Fitting a nanobody to a PapB/FocB family regulator

The surface this nanobody covers is mostly helical, a patch of aromatic rings and leucines with several acidic side chains. It belongs to a PapB/FocB family transcriptional regulator of fimbrial expression from Escherichia coli. All structures and binding outcomes here are computed, not measured.

Target sequence: MDIQNRNKTYLNLLTSKHSMIYLSRGGVGHDHFWLLTELTSIRSEKMIRALYDYFVSGYLRSEICDMHGVSQSNLSLSIKKIQHTYKIVKALEHLN

Starting nanobody: QVQLQESGGGLVQPGGSLRLSCAASGRTFNILISSWFRQAPGKEREFVAVALKSRGMTFYADSVQGRFTVSRDDAKNTVYLQMNSLKPEDTAVYYCAIIQRDPDGVLGAYWGQGTQVTVSS

Modelled complex:
């Protein structure tokens, strides 16, 4: 019980108490974005700034590709990596 | 597999300062997130501060912003919490916790046993 409560507290931090099963464009808080990104293998500064503009700032993928000089395919792949990490964290929240 | 040991807790008057330490030992690998939580009597455990390995980023609960500073010494596998301008409402057991990635890419979360901080006149 205590271990599960501690893990639930950590999971609440990582998810920012979102109720949705996926993250919407522009719908991710600043702190939440950085925590999720830390758990991925994404380390490119250019890509991370592009992902911030997608998840936090709410820019369209085409705008982001133009602003940051990233390909749409690499951006879409990296968006999926963040979404996958979020799905895993949300799934762990519902175990019990 | 990973042991976390908090230290530096104690009794202090309002306005005082304490520095907590949390040393990780055992099977430590790539510690991605180091954080502090606290639990006051009769309350649920709450987030206090977090330090990310990347970019030296830190985040704080609103109630401690500007008074507490979290930092990491990755060479020593140690995370610190400098607590200044302490208030009676900061009285709690303070827990450190980490998330690490092992060589197989598996994430694991680990918690310390806690250290008591009491702020009382």
């Amino acid at each position: 019980m205590d271990i599960q409560n501690r893990n639930k507290t950590y999971l609440n931090l990582l998810t920012s108490k979102h109720s949705m099963i996926y993250l919407s464009r522009g719908g991710v808080g600043h702190d939440h974005f950085w925590l999720l990104t830390e758990l991925t293998s994404i380390r490119s500064e250019k890509m991370i700034r592009a992902l911030y503009d997608y998840f936090v700032s709410g820019y369209l993928r085409s705008e982001i590709c133009d602003m940051h000089g990233v390909s749409q395919s690499n951006l879409s792949l990296s968006i999926k990596k963040i979404q996958h990490t979020y799905k895993i964290v949300k799934a762990l929240e519902h175990l019990n | 597999q990973v042991q976390l040991q908090e230290s530096g807790g104690g009794l202090v008057q309002p306005g005082g300062s304490l520095r907590l330490s949390c040393a990780a030992s055992g099977r430590t690998f790539n510690i991605l997130i180091s954080s502090w939580f606290r639990q006051a009597p009769g309350k649920e455990r709450e987030f206090v501060a977090v330090a990310l390995k990347s970019r030296g980023m830190t985040f704080y609960a609103d109630s401690v912003q500007g008074r507490f500073t979290v930092s990491r010494d990755d060479a020593k596998n140690t995370v610190y919490l400098q607590m200044n301008s302490l208030k009676p409402e900061d009285t709690a057991v303070y827990y450190c916790a980490i998330i690490q990635r092992d060589p197989d890419g598996v994430l694991g979360a680990y918690w310390g046993q806690g250290t008591q901080v009491t702020v009382s006149s």

Numbering runs sequentially along each chain, not by an antibody scheme. At the start, target Y10 sits among residues of the nanobody's framework and its CDR1 and CDR3 loops, while CDR2 covers target W34 and E38. Each candidate mutates the best nanobody so far, called the reference, and is compared with it.

The first candidate, L32A with S35Y, is predicted to diminish binding sharply. In the reference's CDR1, L32 only grazes the target, while S35 lies against target Y10 and hydrogen-bonds to it. The mutant has no reliable pose, so the idea that a tyrosine crowds this spot is only an inference.

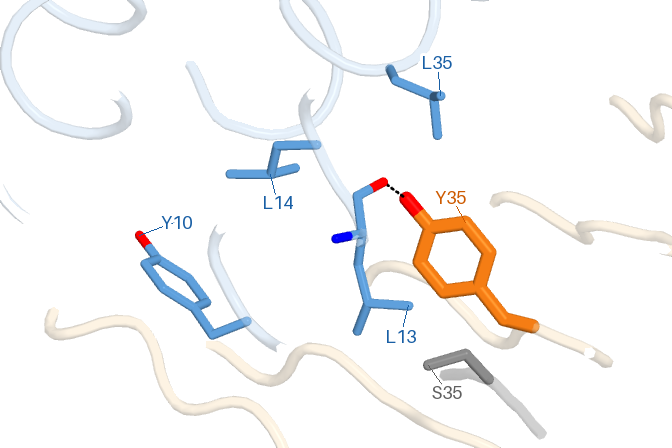
S35Y beside target Y10, L13, L14 and L35, with the old side chain gray, the new one orange and target residues blue. These views use one predicted model apiece and draw its polar contacts as dashes; the discussion ignores those that don't recur across predictions.

With S35G and K53T, computed binding goes far down. Glycine removes the hydroxyl that bonds to target Y10, and a branched threonine might disturb CDR2, where K53 makes a backbone hydrogen bond with target E38. No dependable structure is available to test either idea.

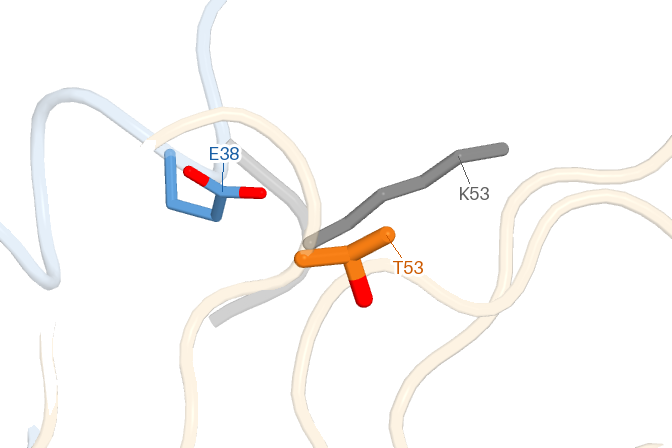
K53T, laid onto the reference pose, near target E38.

Pairing F59Y with I99L gives a much poorer predicted binder. F59 in CDR2 rests on target D31 and W34, and I99 in CDR3 on target Y10 and L39. An added hydroxyl or a shifted branch may spoil a close fit, though the mutant's placement is uncertain.

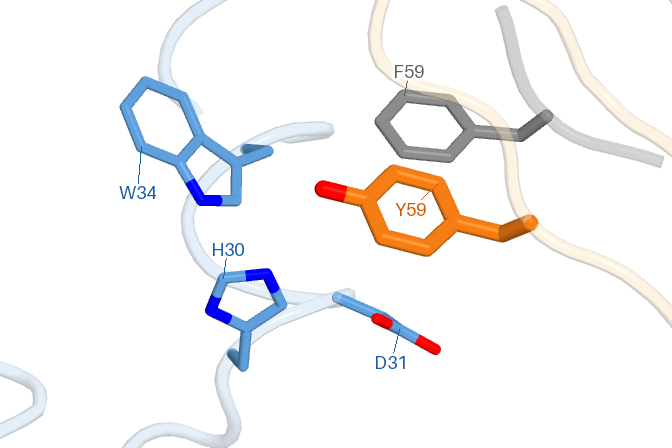
F59Y with target H30, D31 and W34.

L32F and L52N make the modelled interaction much weaker, leaving no trustworthy pose. L52 in CDR2 normally lies against target W34 and E38, and a polar asparagine is plausibly a poor partner for the tryptophan ring. The bulkier residue at binder position 32 could also contribute.

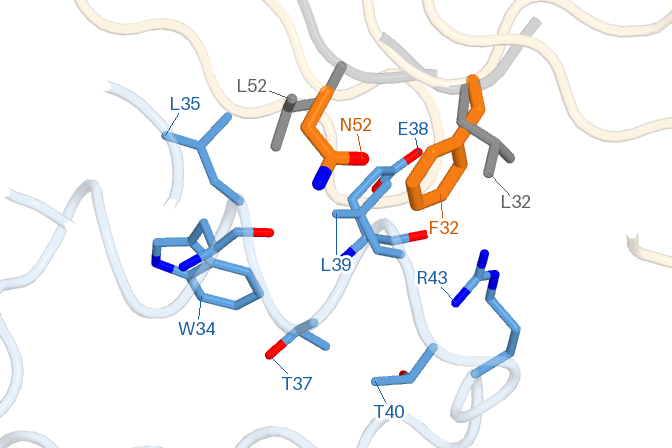
L52N and L32F, laid onto the reference pose, near target W34, E38, L39 and R43.

Next come I33Y and F59Y, and computed binding drops steeply. I33 in CDR1 nestles among target Y10, L35, E38 and L39, where a tyrosine may be too large. The mutant cannot be placed with confidence, and its new hydroxyl at position 59 is also a suspect.

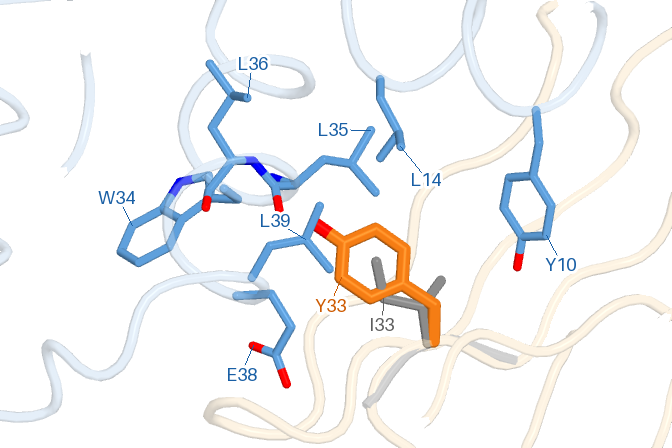
I33Y, laid onto the reference pose, among target Y10, L35, E38 and L39.

K53R with M57L leaves predicted binding about the same. Both CDR2 residues keep their roles: arginine retains the backbone hydrogen bond with target E38, which needs no particular side chain, and leucine takes over methionine's nonpolar contact with target W34. Neither is kept.

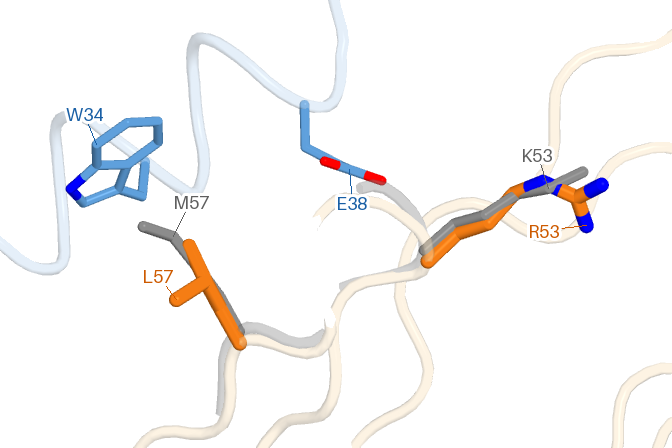
K53R and M57L with target W34 and E38.

After Q100D and A109S in CDR3, the modelled interaction is essentially unchanged. Position 100 has no lasting target contact either way, and the small serine only brushes target Y10. Binder L52 adds a contact with target L35, but the starting design remains the reference.

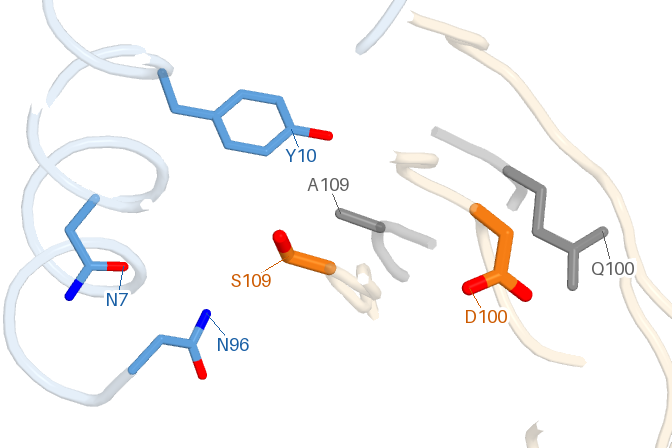
A109S and Q100D with target N7, Y10 and N96.

L52A alone is predicted to diminish binding. Alanine lacks most of the side chain that touched target W34 and E38, and no convincing pose emerges. As a single mutation, it suggests that leucine's nonpolar bulk matters here.

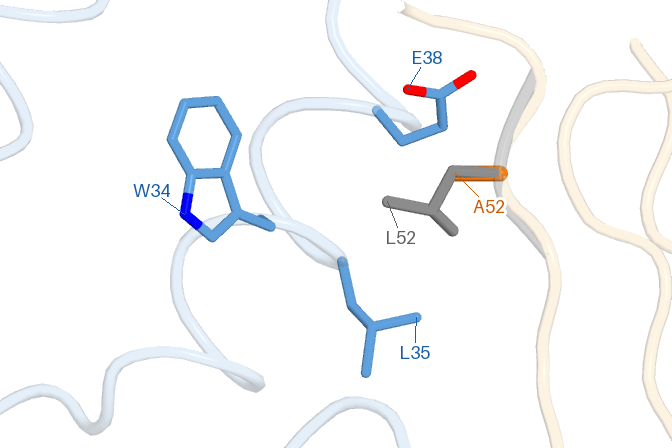
L52A, laid onto the reference pose, near target W34, L35 and E38.

Combining S35E and F59Y yields a far poorer predicted binder. Glutamate would put a longer, charged group where serine meets target Y10, which could be costly to bury. With the pose unresolved, its effect cannot be separated from that of F59Y.

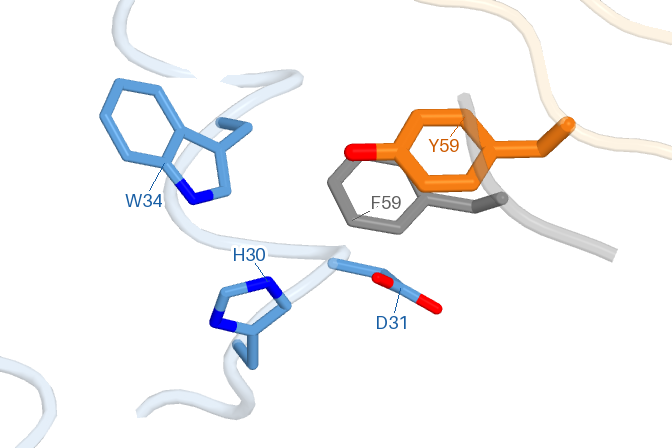
F59Y near target H30, D31 and W34.

With L32R and M57W, computed binding holds about level. Arginine lies against target E38 and L39 and forms a salt bridge with that glutamate, but also nears the positive target R43. Tryptophan keeps the contact with target W34. The pose shifts and binder S35 loses its hydrogen bond to target Y10, so gains and losses may cancel. The reference stays.

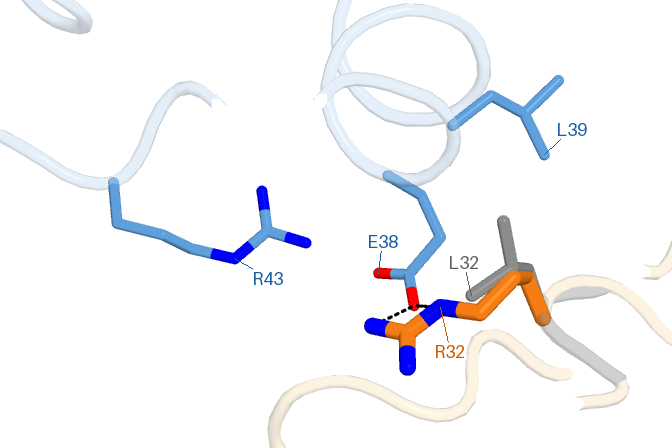
L32R near target E38, L39 and R43, with the old binder laid onto the new pose.

A109L alone is predicted to boost binding. Alanine at this CDR3 position made no steady contact, whereas leucine reaches target N7 and Y10, and nearby binder W111 gains a hydrogen bond to target N7. A longer nonpolar side chain seems to fill space that alanine and serine leave open. This candidate becomes the reference.

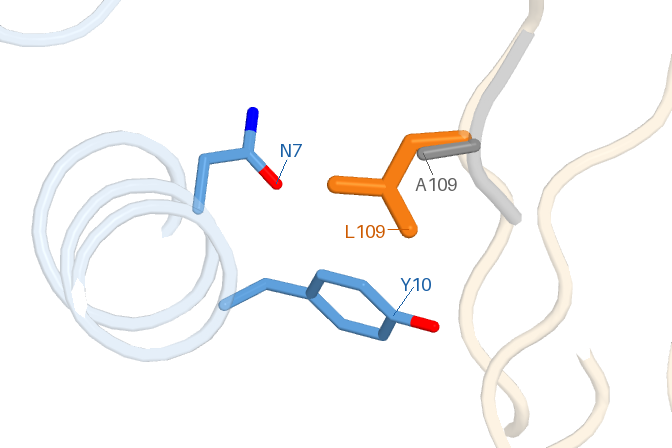
A109L with target N7 and Y10.

Adding S54T and G56R in CDR2 makes little difference to predicted binding. Threonine preserves serine's backbone and side-chain hydrogen bonds with target E38 and also touches target R43, while position 56 has no steady partner before or after. Small contact gains at binder L52 and R55 do not change the picture, and the pair is set aside.

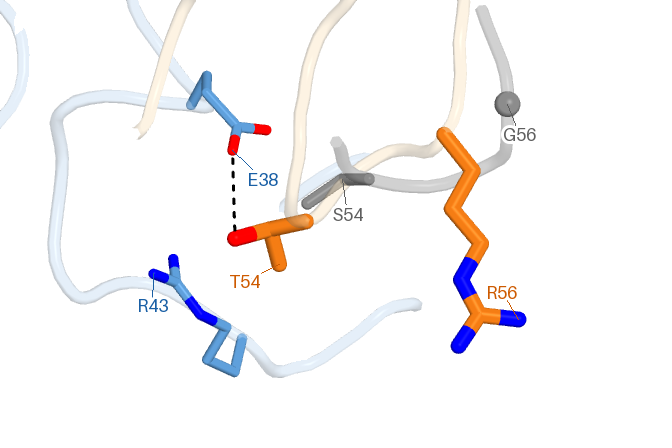
S54T and G56R with target E38 and R43.

When L32R is paired with I33L, the modelled interaction gets stronger. Where L32 barely reached, arginine lies along target E38 and L39, forming a salt bridge to the glutamate and a hydrogen bond to its backbone, despite the nearby target R43. In the current reference I33 touches only target E38 and L39, and leucine adds target L35. Framework R45 also moves away from the like charge of target R6. Since L32R brought no gain alongside M57W, the benefit may depend on its partner. Both mutations enter the reference.

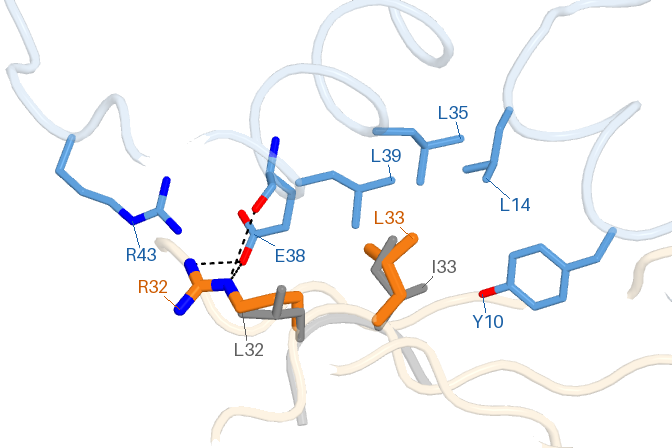
I33L and L32R among target Y10, L35, E38, L39 and R43.

S54T with M57L is neither a better nor a poorer predicted binder. The hydrogen bonds with target E38 and the contact with target W34 all survive, as might be expected when one hydroxyl replaces another and a nonpolar chain stays nonpolar. The reference is unchanged.

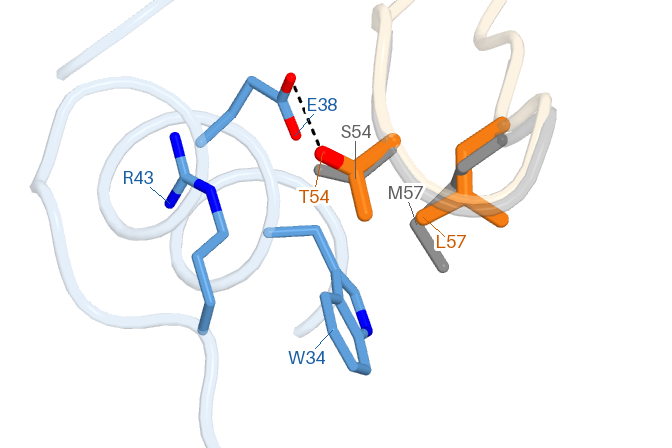
S54T and M57L with target W34, E38 and R43.

L52N and K53H send computed binding far down, and the pose becomes unreliable. Binder L52 now touches target W34, L35 and E38, so losing it is a likely cause, in line with L52A. Histidine at position 53 may add to the damage.

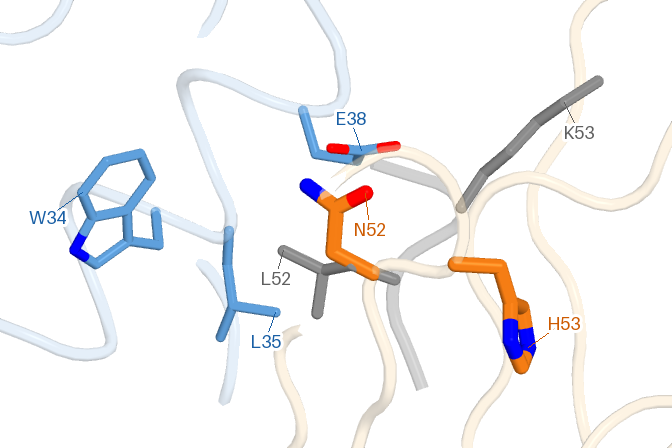
L52N and K53H, laid onto the reference pose, near target W34, L35 and E38.

With F59R and L109I, the modelled interaction gets much weaker. Arginine forms a salt bridge with target D31 but gives up phenylalanine's contact with target W34. Isoleucine keeps target Y10 while trading target N7 for L11, and binder R45 again approaches target R6. The new charge pair apparently cannot offset these changes, though neither mutation can be blamed alone.

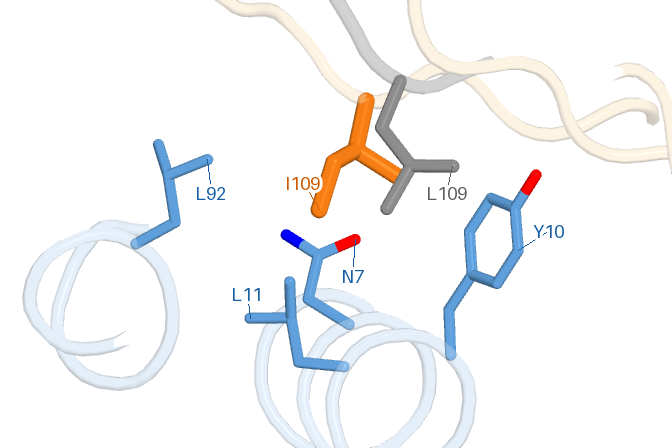
L109I among target N7, Y10, L11 and L92.

S54T together with D102S gives a better predicted binder. Threonine keeps the hydrogen bonds with target E38 and now also presses against it, while position 102 in CDR3 has no steady contact in either form. S54T brought no gain in its earlier pairings, so removing the aspartate's charge may matter, but the contacts do not settle this. Both are carried forward.

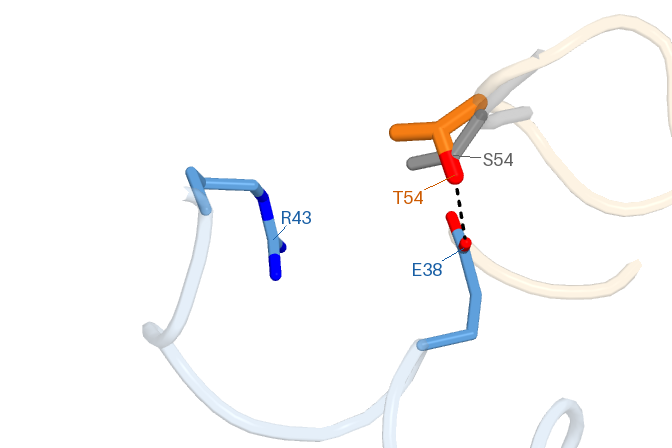
S54T with target E38 and R43.

On adding G56R and Q100D, computed binding goes up. Neither position holds a steady target contact before or after, and each mutation appeared earlier in a neutral pair. Elsewhere, binder R32 trades its salt bridge with target E38 for a hydrogen bond to the backbone of target T40, and binder R55 gains packing and a backbone hydrogen bond with target E38. The effect may be indirect, perhaps through loop shape. The pair joins the reference.

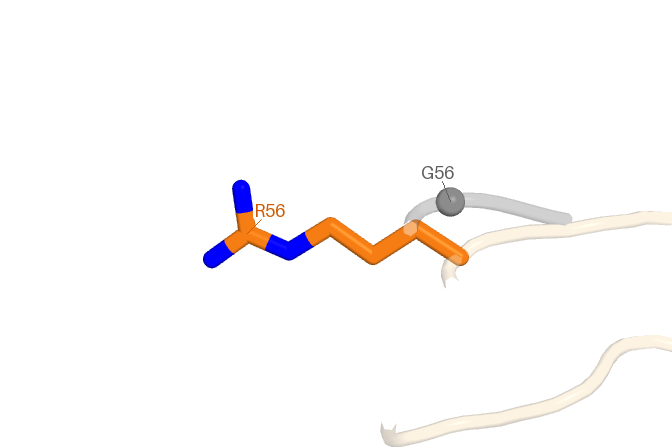
G56R, with no target residue close enough to be drawn.

That candidate is the best overall, carrying L32R, I33L, S54T, G56R, Q100D, D102S and A109L. It is a far better predicted binder than the starting nanobody, and its interface is modelled with confidence.

Final sequence: QVQLQESGGGLVQPGGSLRLSCAASGRTFNIRLSSWFRQAPGKEREFVAVALKTRRMTFYADSVQGRFTVSRDDAKNTVYLQMNSLKPEDTAVYYCAIIDRSPDGVLGLYWGQGTQVTVSS

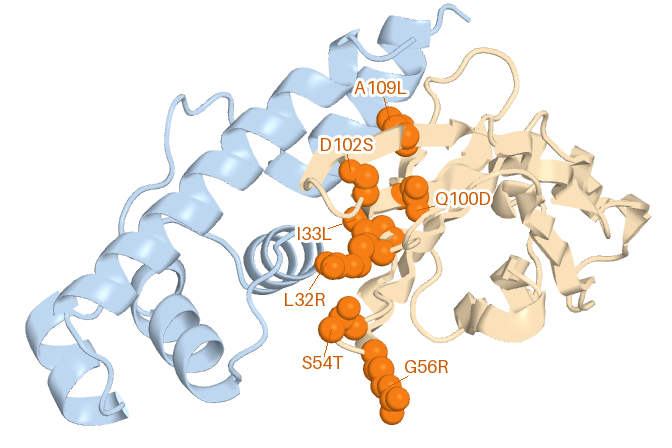
The final complex, with the target pale blue, the binder pale orange and side chains that differ from the start as orange spheres.

Against this target, the predictions favor nonpolar cover for two aromatic residues. Target Y10 is surrounded by binder F37, A97, I99, L109 and W111, with the small S35 supplying a hydrogen bond. Leucine at 109 is the one gain traced to a single mutation. Target W34 is met by binder L52 and F59, while position 57 appears to tolerate methionine, leucine or tryptophan. Binder L33 covers target L35 and L39, and target E38 suits hydrogen-bond partners such as binder R32, T54 and R55, the last also pairing with target E45.

The predictions argue against shrinking binder L52, and probably against making it polar. They also suggest caution about replacing S35 or F59, putting a large ring at 33, or changing the branching at 99 or 109, although those warnings all come from paired mutations. A new salt bridge is no guarantee of better predicted binding, particularly when it costs an aromatic contact.